Biochemist: The surface this binder covers belongs to an unannotated protein from Actinomycetes, possibly a single domain of it. What is that surface like?

The target sequence: MEEPGPDELVLTTERLRLRPWRVDEAPVLRPLWEERDPRVPPHRRPGPDGRPTVEELGRWIREQRPGTLGWLAVERRDAGDVVGHCGLLAGERVPAGEPEIAFELLRHAWHRGLATEAAAAVVGWADRSGHRRLWATVRRWNVASLRVLARVGFEPTDRVEPDDAHGDTLFLTRPMSPSVG

The starting 63-residue minibinder: MKNLTLEELEERWERVAERIEKKGKSSSEDDKLELAFLYMELRRRGKVSPEQDEFMDEYFSIQ

The two are predicted to dock like this:
Amino acid sequence: MEEPGPDELVLTTERLRLRPWRVDEAPVLRPLWEERDPRVPPHRRPGPDGRPTVEELGRWIREQRPGTLGWLAVERRDAGDVVGHCGLLAGERVPAGEPEIAFELLRHAWHRGLATEAAAAVVGWADRSGHRRLWATVRRWNVASLRVLARVGFEPTDRVEPDDAHGDTLFLTRPMSPSVG
Amino acid sequence: MKNLTLEELEERWERVAERIEKKGKSSSEDDKLELAFLYMELRRRGKVSPEQDEFMDEYFSIQ
């Protein structure tokens, strides 16, 4: 594994290392696209032309900017494999400086608390880095993601973007971590 | 939900969780969403029980 540069974000947990994607890990991204729920918009799933290809995904990885925002590959420390990604994203639908958390794991890695562990690491880093508030957007049918968000301290808001075709988008938010209570 | 007493939250939890348990994979998205929101409020108050955590693990990790 190529070591991250000095300005690249790396987070370590009991079972995980969250760090920038490597280009040779593009074959992991393809199954993440393939495993998405069929209710998501079609452009988020592989198209009938087979895109995005592993080569296109490798190019996307190469184009990622080192830094503190963006997707981090979720590597299991014991097995050394990458099972998904998690990160903070700047979004057009959330206020500047209040990024959106996002996470996706391959299905074989589900049900072990790994998504919660990854999300908690990202949230903890955000708390230490001075972010005032995080957002998340979730389709109303995506209850597995709601469980993760609940466990890392997100709460619902009144903001909903209706979408009869793909399911309404719910907006959740997490203010600065409360003092130890 | 912020205006509910803890007793009211727990009573709603029990009713919704019972429906989800009885229906299993046939549970409505509305019931699952309501339980998720009840869980979020209970967590905000620091009042989630181990049984409630286990329920979320069992019924919300698999679609």
């Amino acid at each position: 594994m190529e070591e991250p540069g000095p300005d690249e974000l790396v987070l370590t947990t009991e079972r995980l290392r969250l760090r920038p994607w490597r280009v040779d890990e593009a074959p992991v991204l393809r199954p993440l696209w393939e495993e998405r729920d069929p209710r998501v918009p079609p452009h988020r799933r592989p198209g009938p032309d087979g895109r995005p290809t592993v080569e296109e995904l490798g190019r996307w990885i190469r184009e990622q900017r080192p830094g503190t925002l963006g997707w981090l590959a979720v590597e299991r420390r014991d097995a050394g494999d990458v099972v998904g990604h998690c990160g903070l994203l700047a979004g057009e639908r959330v206020p500047a400086g209040e990024p959106e958390i996002a996470f996706e794991l391959l299905r074989h890695a589900w049900h072990r608390g790994l998504a919660t562990e990854a999300a908690a690491a990202v949230v903890g880093w955000a708390d230490r880095s001075g972010h005032r508030r995080l957002w998340a957007t979730v389709r109303r049918w995506n209850v597995a993601s709601l469980r993760v968000l609940a466990r890392v301290g997100f709460e619902p808001t009144d903001r909903v973007e209706p979408d009869d075709a793909h399911g309404d988008t719910l907006f959740l938010t997490r203010p600065m971590s409360p003092s130890v209570g | 939900m912020k205006n509910l007493t803890l007793e009211e939250l727990e009573e709603r939890w029990e009713r919704v969780a019972e429906r989800i348990e009885k229906k299993g994979k046939s549970s409505s998205e509305d019931d699952k969403l309501e339980l998720a929101f009840l869980y979020m409020e209970l967590r905000r108050r620091g009042k989630v029980s181990p049984e409630q955590d286990e329920f979320m693990d069992e019924y919300f990790s698999i679609q």

Structural biologist: It is a nonpolar patch among arginines. A target helix presents V143, L146, R147, A150 and R151, with R140, P156, L170 and L172 nearby and a loop around H111 to one side. The binder covers it with its second and third helices and its tail. Every structure here is computed, and each gain, loss or tie in affinity is likewise an estimate, not a measurement.

Biochemist: What does R43Y+I62N do to the starting binder?

Structural biologist: Predicted affinity rises, and this design becomes the current lead. Binder R43, in the second helix, hydrogen-bonds to the backbone of target A150 and R151, but puts its positive charge beside R151. Tyrosine gives up the bonds and keeps the packing, plausibly relieving repulsion. In the tail, I62 only grazes target H111, whereas N62 rests against target W110. Either edit could be responsible.

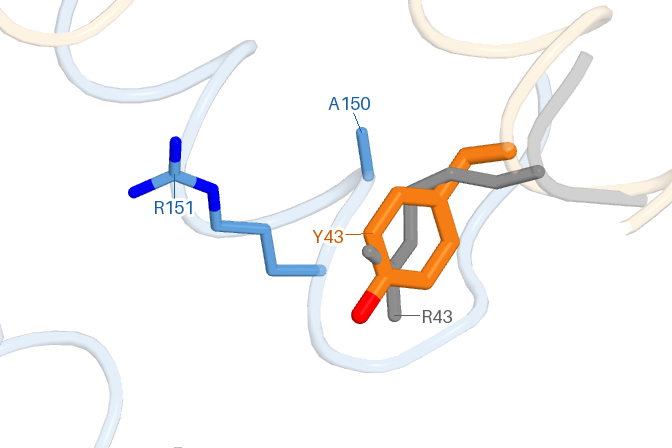
R43Y beside target A150 and R151, with the old side chain gray, the new one orange and target residues blue. In every panel, a dashed line is a polar contact in that particular model; the description keeps to bonds found in a majority of the models.

Biochemist: How does L33I+F60D compare with that lead?

Structural biologist: Predicted affinity falls sharply, so the lead stands. In the second helix, I33 keeps leucine's contact with target R140 but trades L170 for L146. In the third, D60 forms a salt bridge with target R147 and abandons the packing of F60 on V143. A charge beside that nonpolar spot may be costly, though the edits aren't separated.

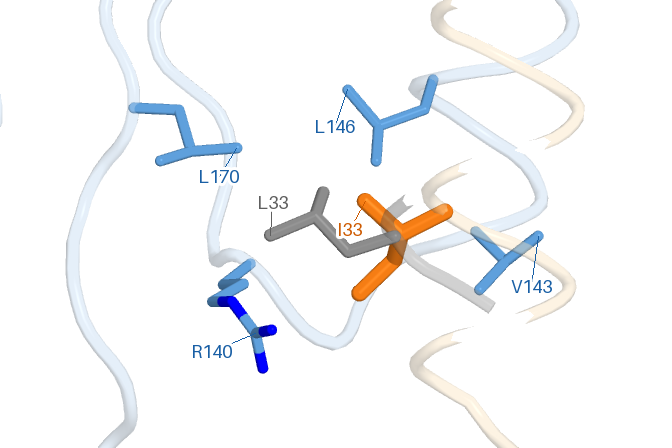
L33I among target R140, V143, L146 and L170.

Biochemist: And L33Y alone?

Structural biologist: It is expected to reduce affinity and is dropped. Tyrosine touches target R140 and L170 just as leucine does, while neighboring binder K32 loses target V143. My inference is that the larger ring fits this space less well.

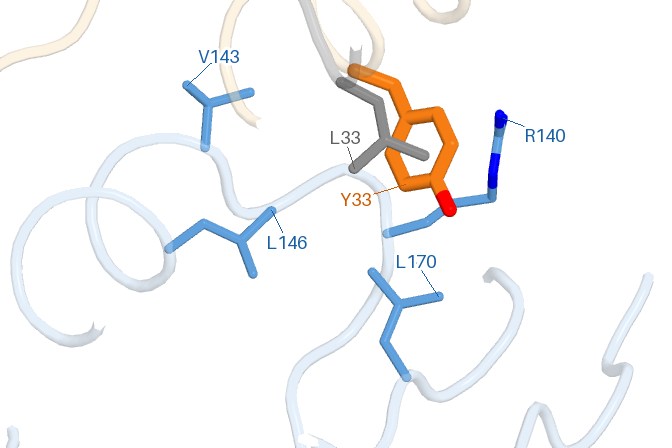
L33Y with target R140, V143, L146 and L170.

Biochemist: What about F60L?

Structural biologist: Predicted affinity is essentially unchanged, and the lead keeps F60. Leucine lies against target V143 as phenylalanine does, suggesting that this contact needs no aromatic ring.

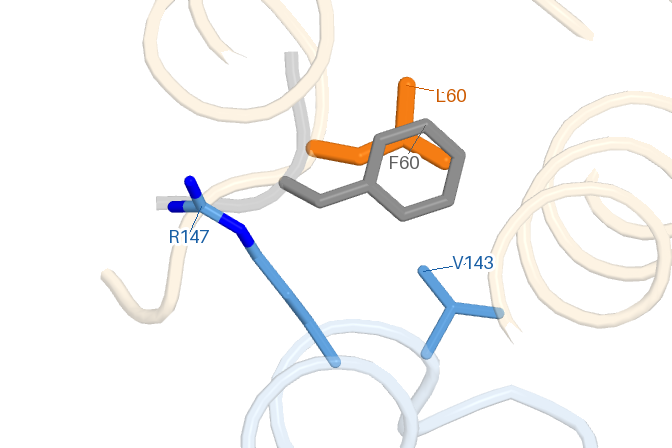
F60L near target V143 and R147.

Biochemist: How does K2R+F60Y fare?

Structural biologist: Predicted affinity falls, so neither edit stays. Binder K2, in the N-terminal loop, has a salt bridge with target E155, but arginine finds no stable partner. Y60 still meets target V143. The lost bridge could explain the drop, as could a hydroxyl added near a nonpolar surface.

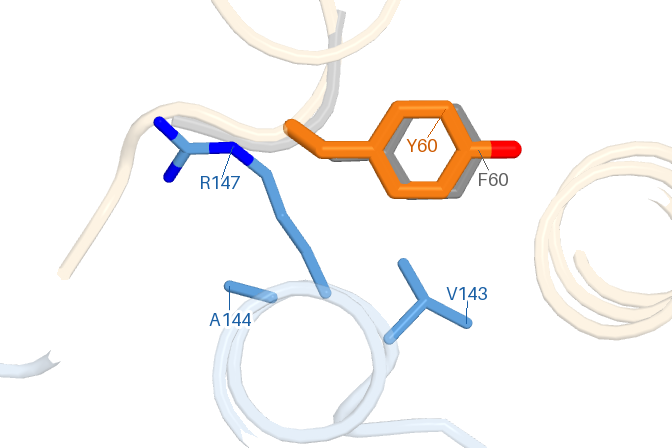
F60Y alongside target V143, A144 and R147.

Biochemist: What happens with Y43E+D53Y?

Structural biologist: That pair is expected to reduce affinity greatly and is set aside. E43 forms salt bridges with target R147 and R151, replacing tyrosine's packing on R151. In the third helix, D53 gives up its bridge to R151, and Y53 leans on R147. The whole binder shifts, breaking the bridges from its E29 to target R39 and its D30 to target R140. New charge pairs apparently don't make up for the disruption.

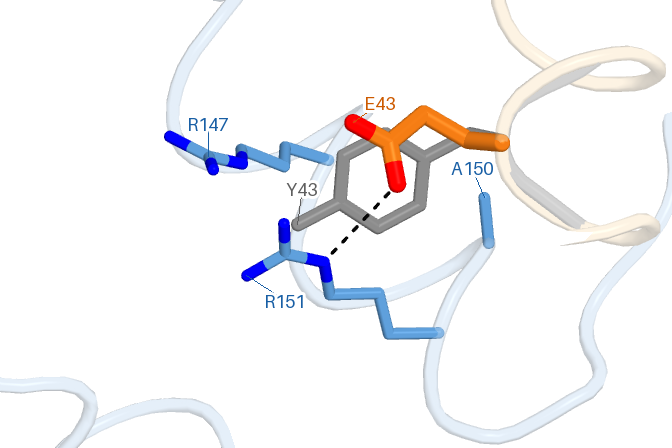
Y43E with target R147, A150 and R151, the old binder laid onto the new pose.

Biochemist: And Q63I, at the binder's C-terminus?

Structural biologist: This edit is expected to enhance affinity, and it joins the current lead. Glutamine touches target A144 and V148. Isoleucine keeps both and reaches target F103, W110 and A115, although binder N62 lets go of W110. A branched hydrocarbon probably suits this hydrophobic pocket better than a polar amide does.

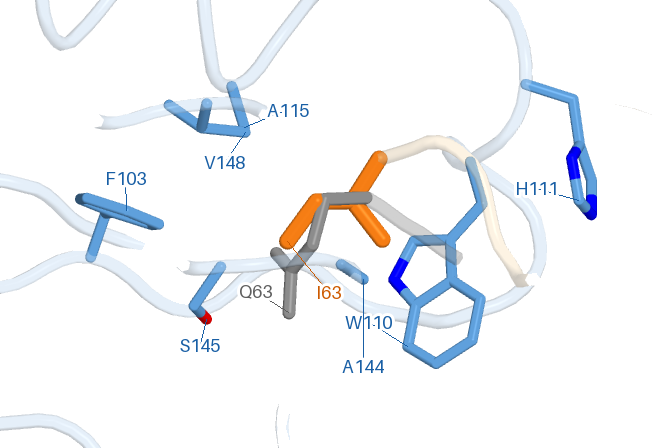
Q63I amid target F103, W110, H111, A115, A144, S145 and V148.

Biochemist: What comes of S26N+L35N?

Structural biologist: Predicted affinity falls, leaving the lead as it is. Neither binder position, 26 in a loop or 35 in the second helix, touches the target consistently before or after. Binder D53 and D57 do lose their bridges to target R147. The cause may be indirect, since asparagine supports a helix less well than leucine.

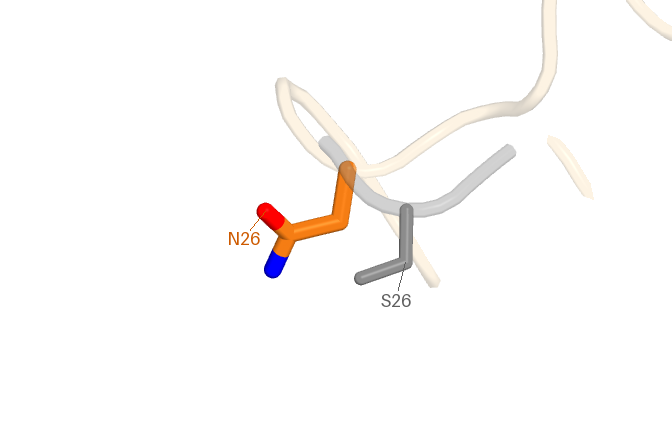
S26N, with no target residue close enough to be drawn.

Biochemist: What does F37L+F60Q give?

Structural biologist: Predicted affinity holds about level, and the pair is not adopted. Binder F37, in the second helix, covers target P156 and L170, while leucine only brushes P156. Q60 retains the contact with target V143. Both rings seem dispensable, unless the two effects cancel.

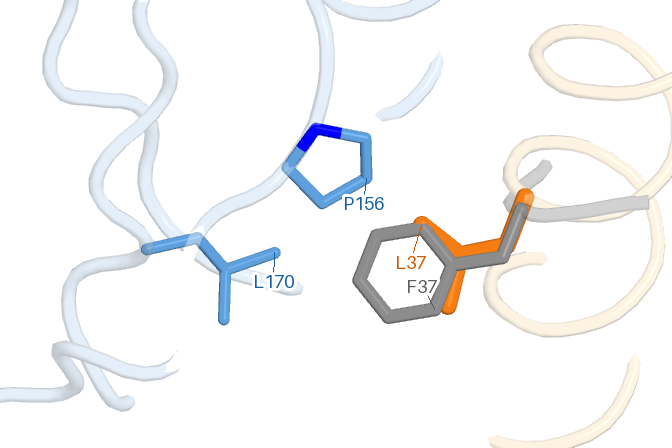
F37L opposite target P156 and L170.

Biochemist: And F37L+S61G?

Structural biologist: Predicted affinity rises, making this the current lead. L37 rests on target P156, again without L170. In the tail, S61 lies against target W110, whereas G61 makes a backbone hydrogen bond to target R147. Binder N62 gains backbone-to-backbone bonds with target R112 and G113, while I63 loses target F103. Glycine's flexibility may let the tail settle along that loop, but S61G never appears alone, so the credit stays with the pair.

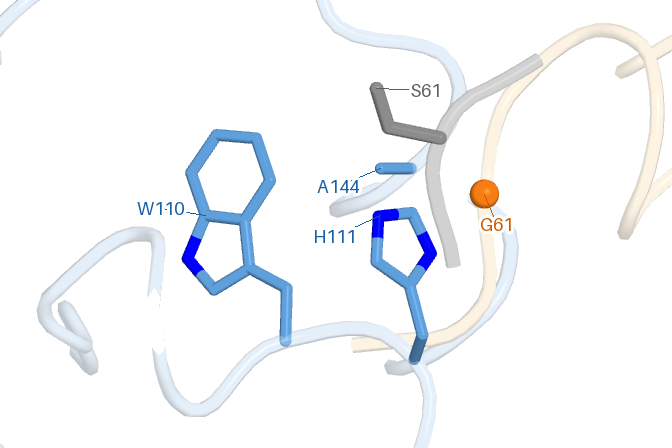
S61G near target W110, H111 and A144.

Biochemist: How about D30I+R44G?

Structural biologist: These edits are expected to reduce affinity and are discarded. Both lie in the second helix, where D30 pairs with target R140 and R44 lies against target E155. Neither replacement keeps a lasting contact. Losing oppositely charged partners is a likely cost, and glycine may also loosen the helix.

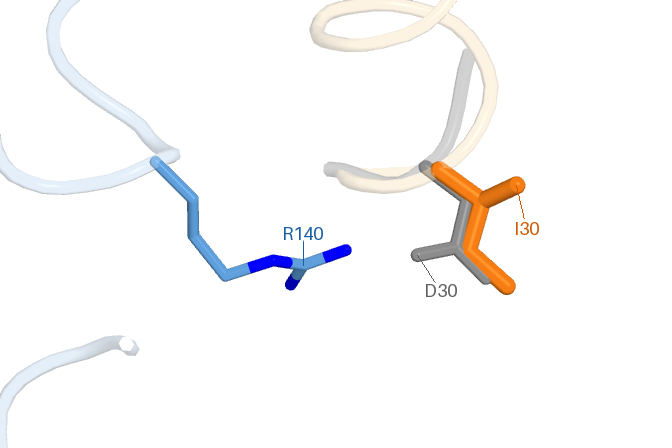
D30I facing target R140.

Biochemist: What is the result of L33I+F60M?

Structural biologist: Predicted affinity falls, and the lead is retained. Binder position 33 moves from target R140 to L170, while M60 stays on target V143. The tail loses its backbone bonds to target R112, G113 and R147. Every design that replaces L33 does worse, which makes I33 a suspect, though methionine may contribute.

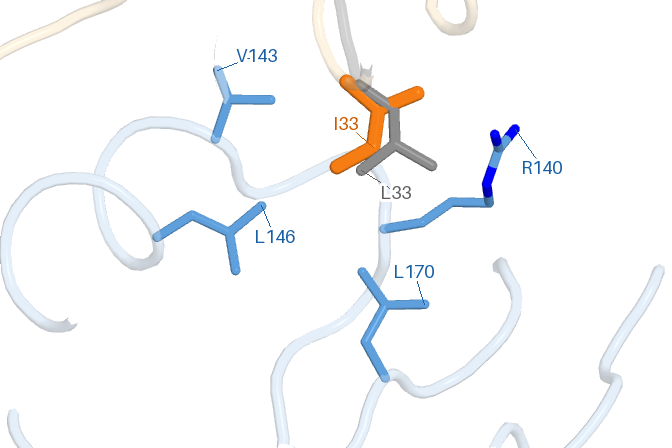
L33I surrounded by target R140, V143, L146 and L170.

Biochemist: And K32I+D57P?

Structural biologist: The combination is expected to reduce affinity, so it goes no further. In the second helix, I32 packs against target V143, which lysine hardly reaches. In the third, P57 touches target R147 but cannot keep aspartate's salt bridge. The same tail bonds disappear, perhaps because proline distorts the helix leading into the tail.

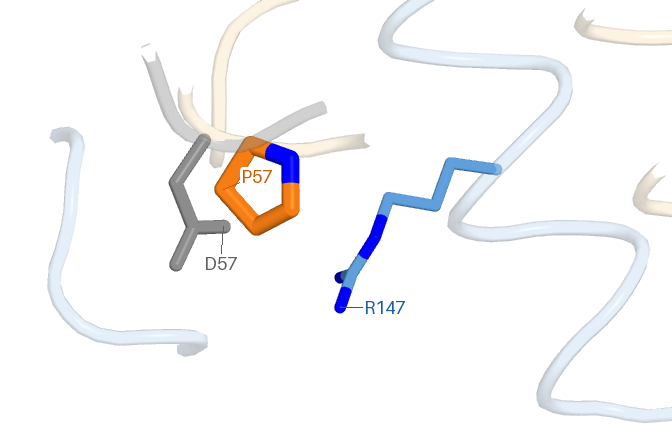
D57P next to target R147.

Biochemist: What does Y39F+M56Q do?

Structural biologist: Predicted affinity falls, and both edits are left behind. Binder Y39, in the second helix, hydrogen-bonds to target R151. Phenylalanine keeps the packing on target R147 and A150 but lacks the hydroxyl for that bond. In the third helix, Q56 lies on R147 as methionine does, though it is more polar. Binder N62 also loses its bonds to target R112 and G113. Either edit may carry the cost.

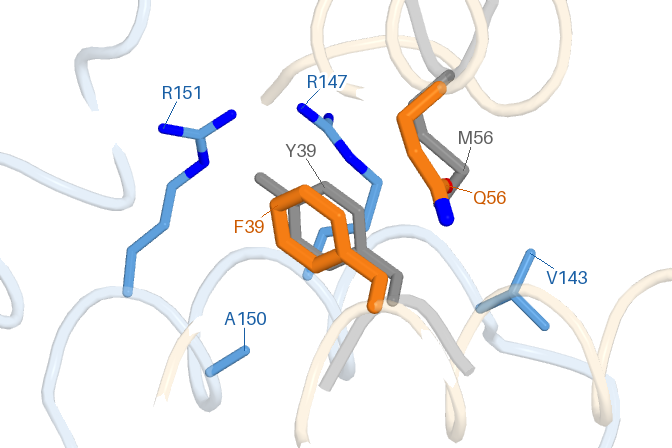
Y39F+M56Q with target V143, R147, A150 and R151.

Biochemist: And M56Q+I63M?

Structural biologist: Here predicted affinity falls, so the lead remains. Q56 again touches target R147. M63 keeps isoleucine's contacts with target W110, A115 and A144 and adds a backbone bond to G113, but misses V148. It may fill the pocket less well, although M56Q, shared with the previous design, could be to blame.

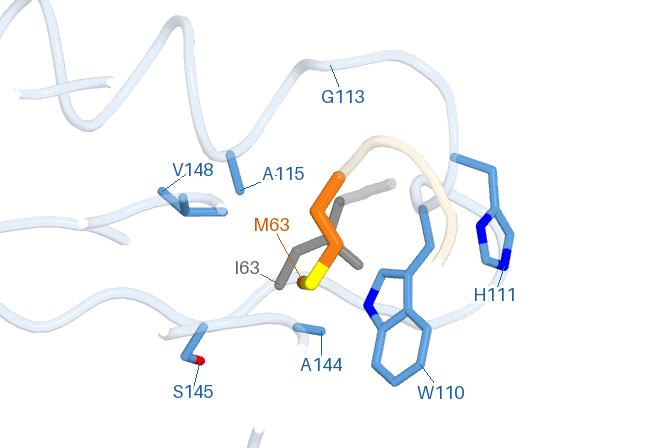
I63M among target W110, H111, G113, A115, A144, S145 and V148.

Biochemist: What about D57N?

Structural biologist: Predicted affinity barely moves, and the lead keeps D57. The salt bridge to target R147 becomes a hydrogen bond, so a neutral polar partner appears to be enough here.

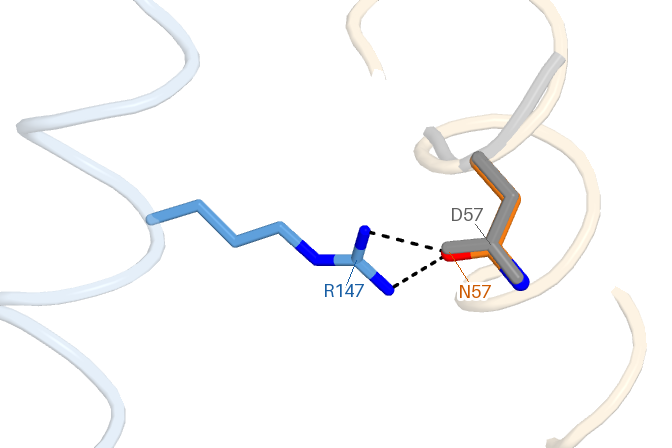
D57N beside target R147.

Biochemist: Which design is best overall?

Structural biologist: The one carrying F37L+R43Y+S61G+N-terminal residues unchanged, together with I62N+Q63I. Its predicted affinity is far above that of the start, and its interface is modelled with confidence.

Its sequence: MKNLTLEELEERWERVAERIEKKGKSSSEDDKLELALLYMELYRRGKVSPEQDEFMDEYFGNI

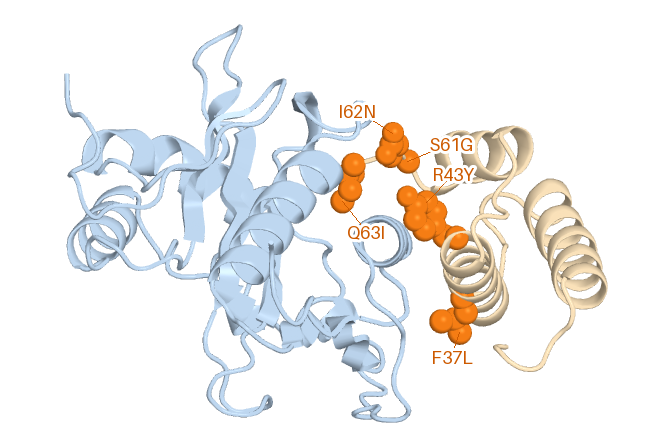
The final complex, with the target pale blue, the binder pale orange and side chains that differ from the start as orange spheres.

Biochemist: So what does this target want from a binder?

Structural biologist: The predictions favor a nonpolar center with polar partners for the surrounding arginines. On the binder, that center is L33, A36, L37 and M40, spread over target R140, V143, L146, P156 and L172. Leucine is the best residue tried at 33. Binder position 60 covers target V143 and accepts phenylalanine or leucine, and apparently glutamine.

Around target R147 and R151, the favored binder has tyrosines at 39 and 43, aspartate at 53, methionine at 56, and aspartate or asparagine at 57. At the edges, its E29, D30 and K2 pair with target R39, R140 and E155, respectively. Its tail has G61 and N62, whose backbone bonds to the target loop, and I63 in the pocket by target W110 and V148. That isoleucine is the one gain traced to a single edit.

The predictions argue against tyrosine at binder position 33. More tentatively, since these come from paired edits, they argue against a positive charge beside target R151, aspartate at binder position 60, helix-weakening residues within the helices, and trading established contacts for new salt bridges.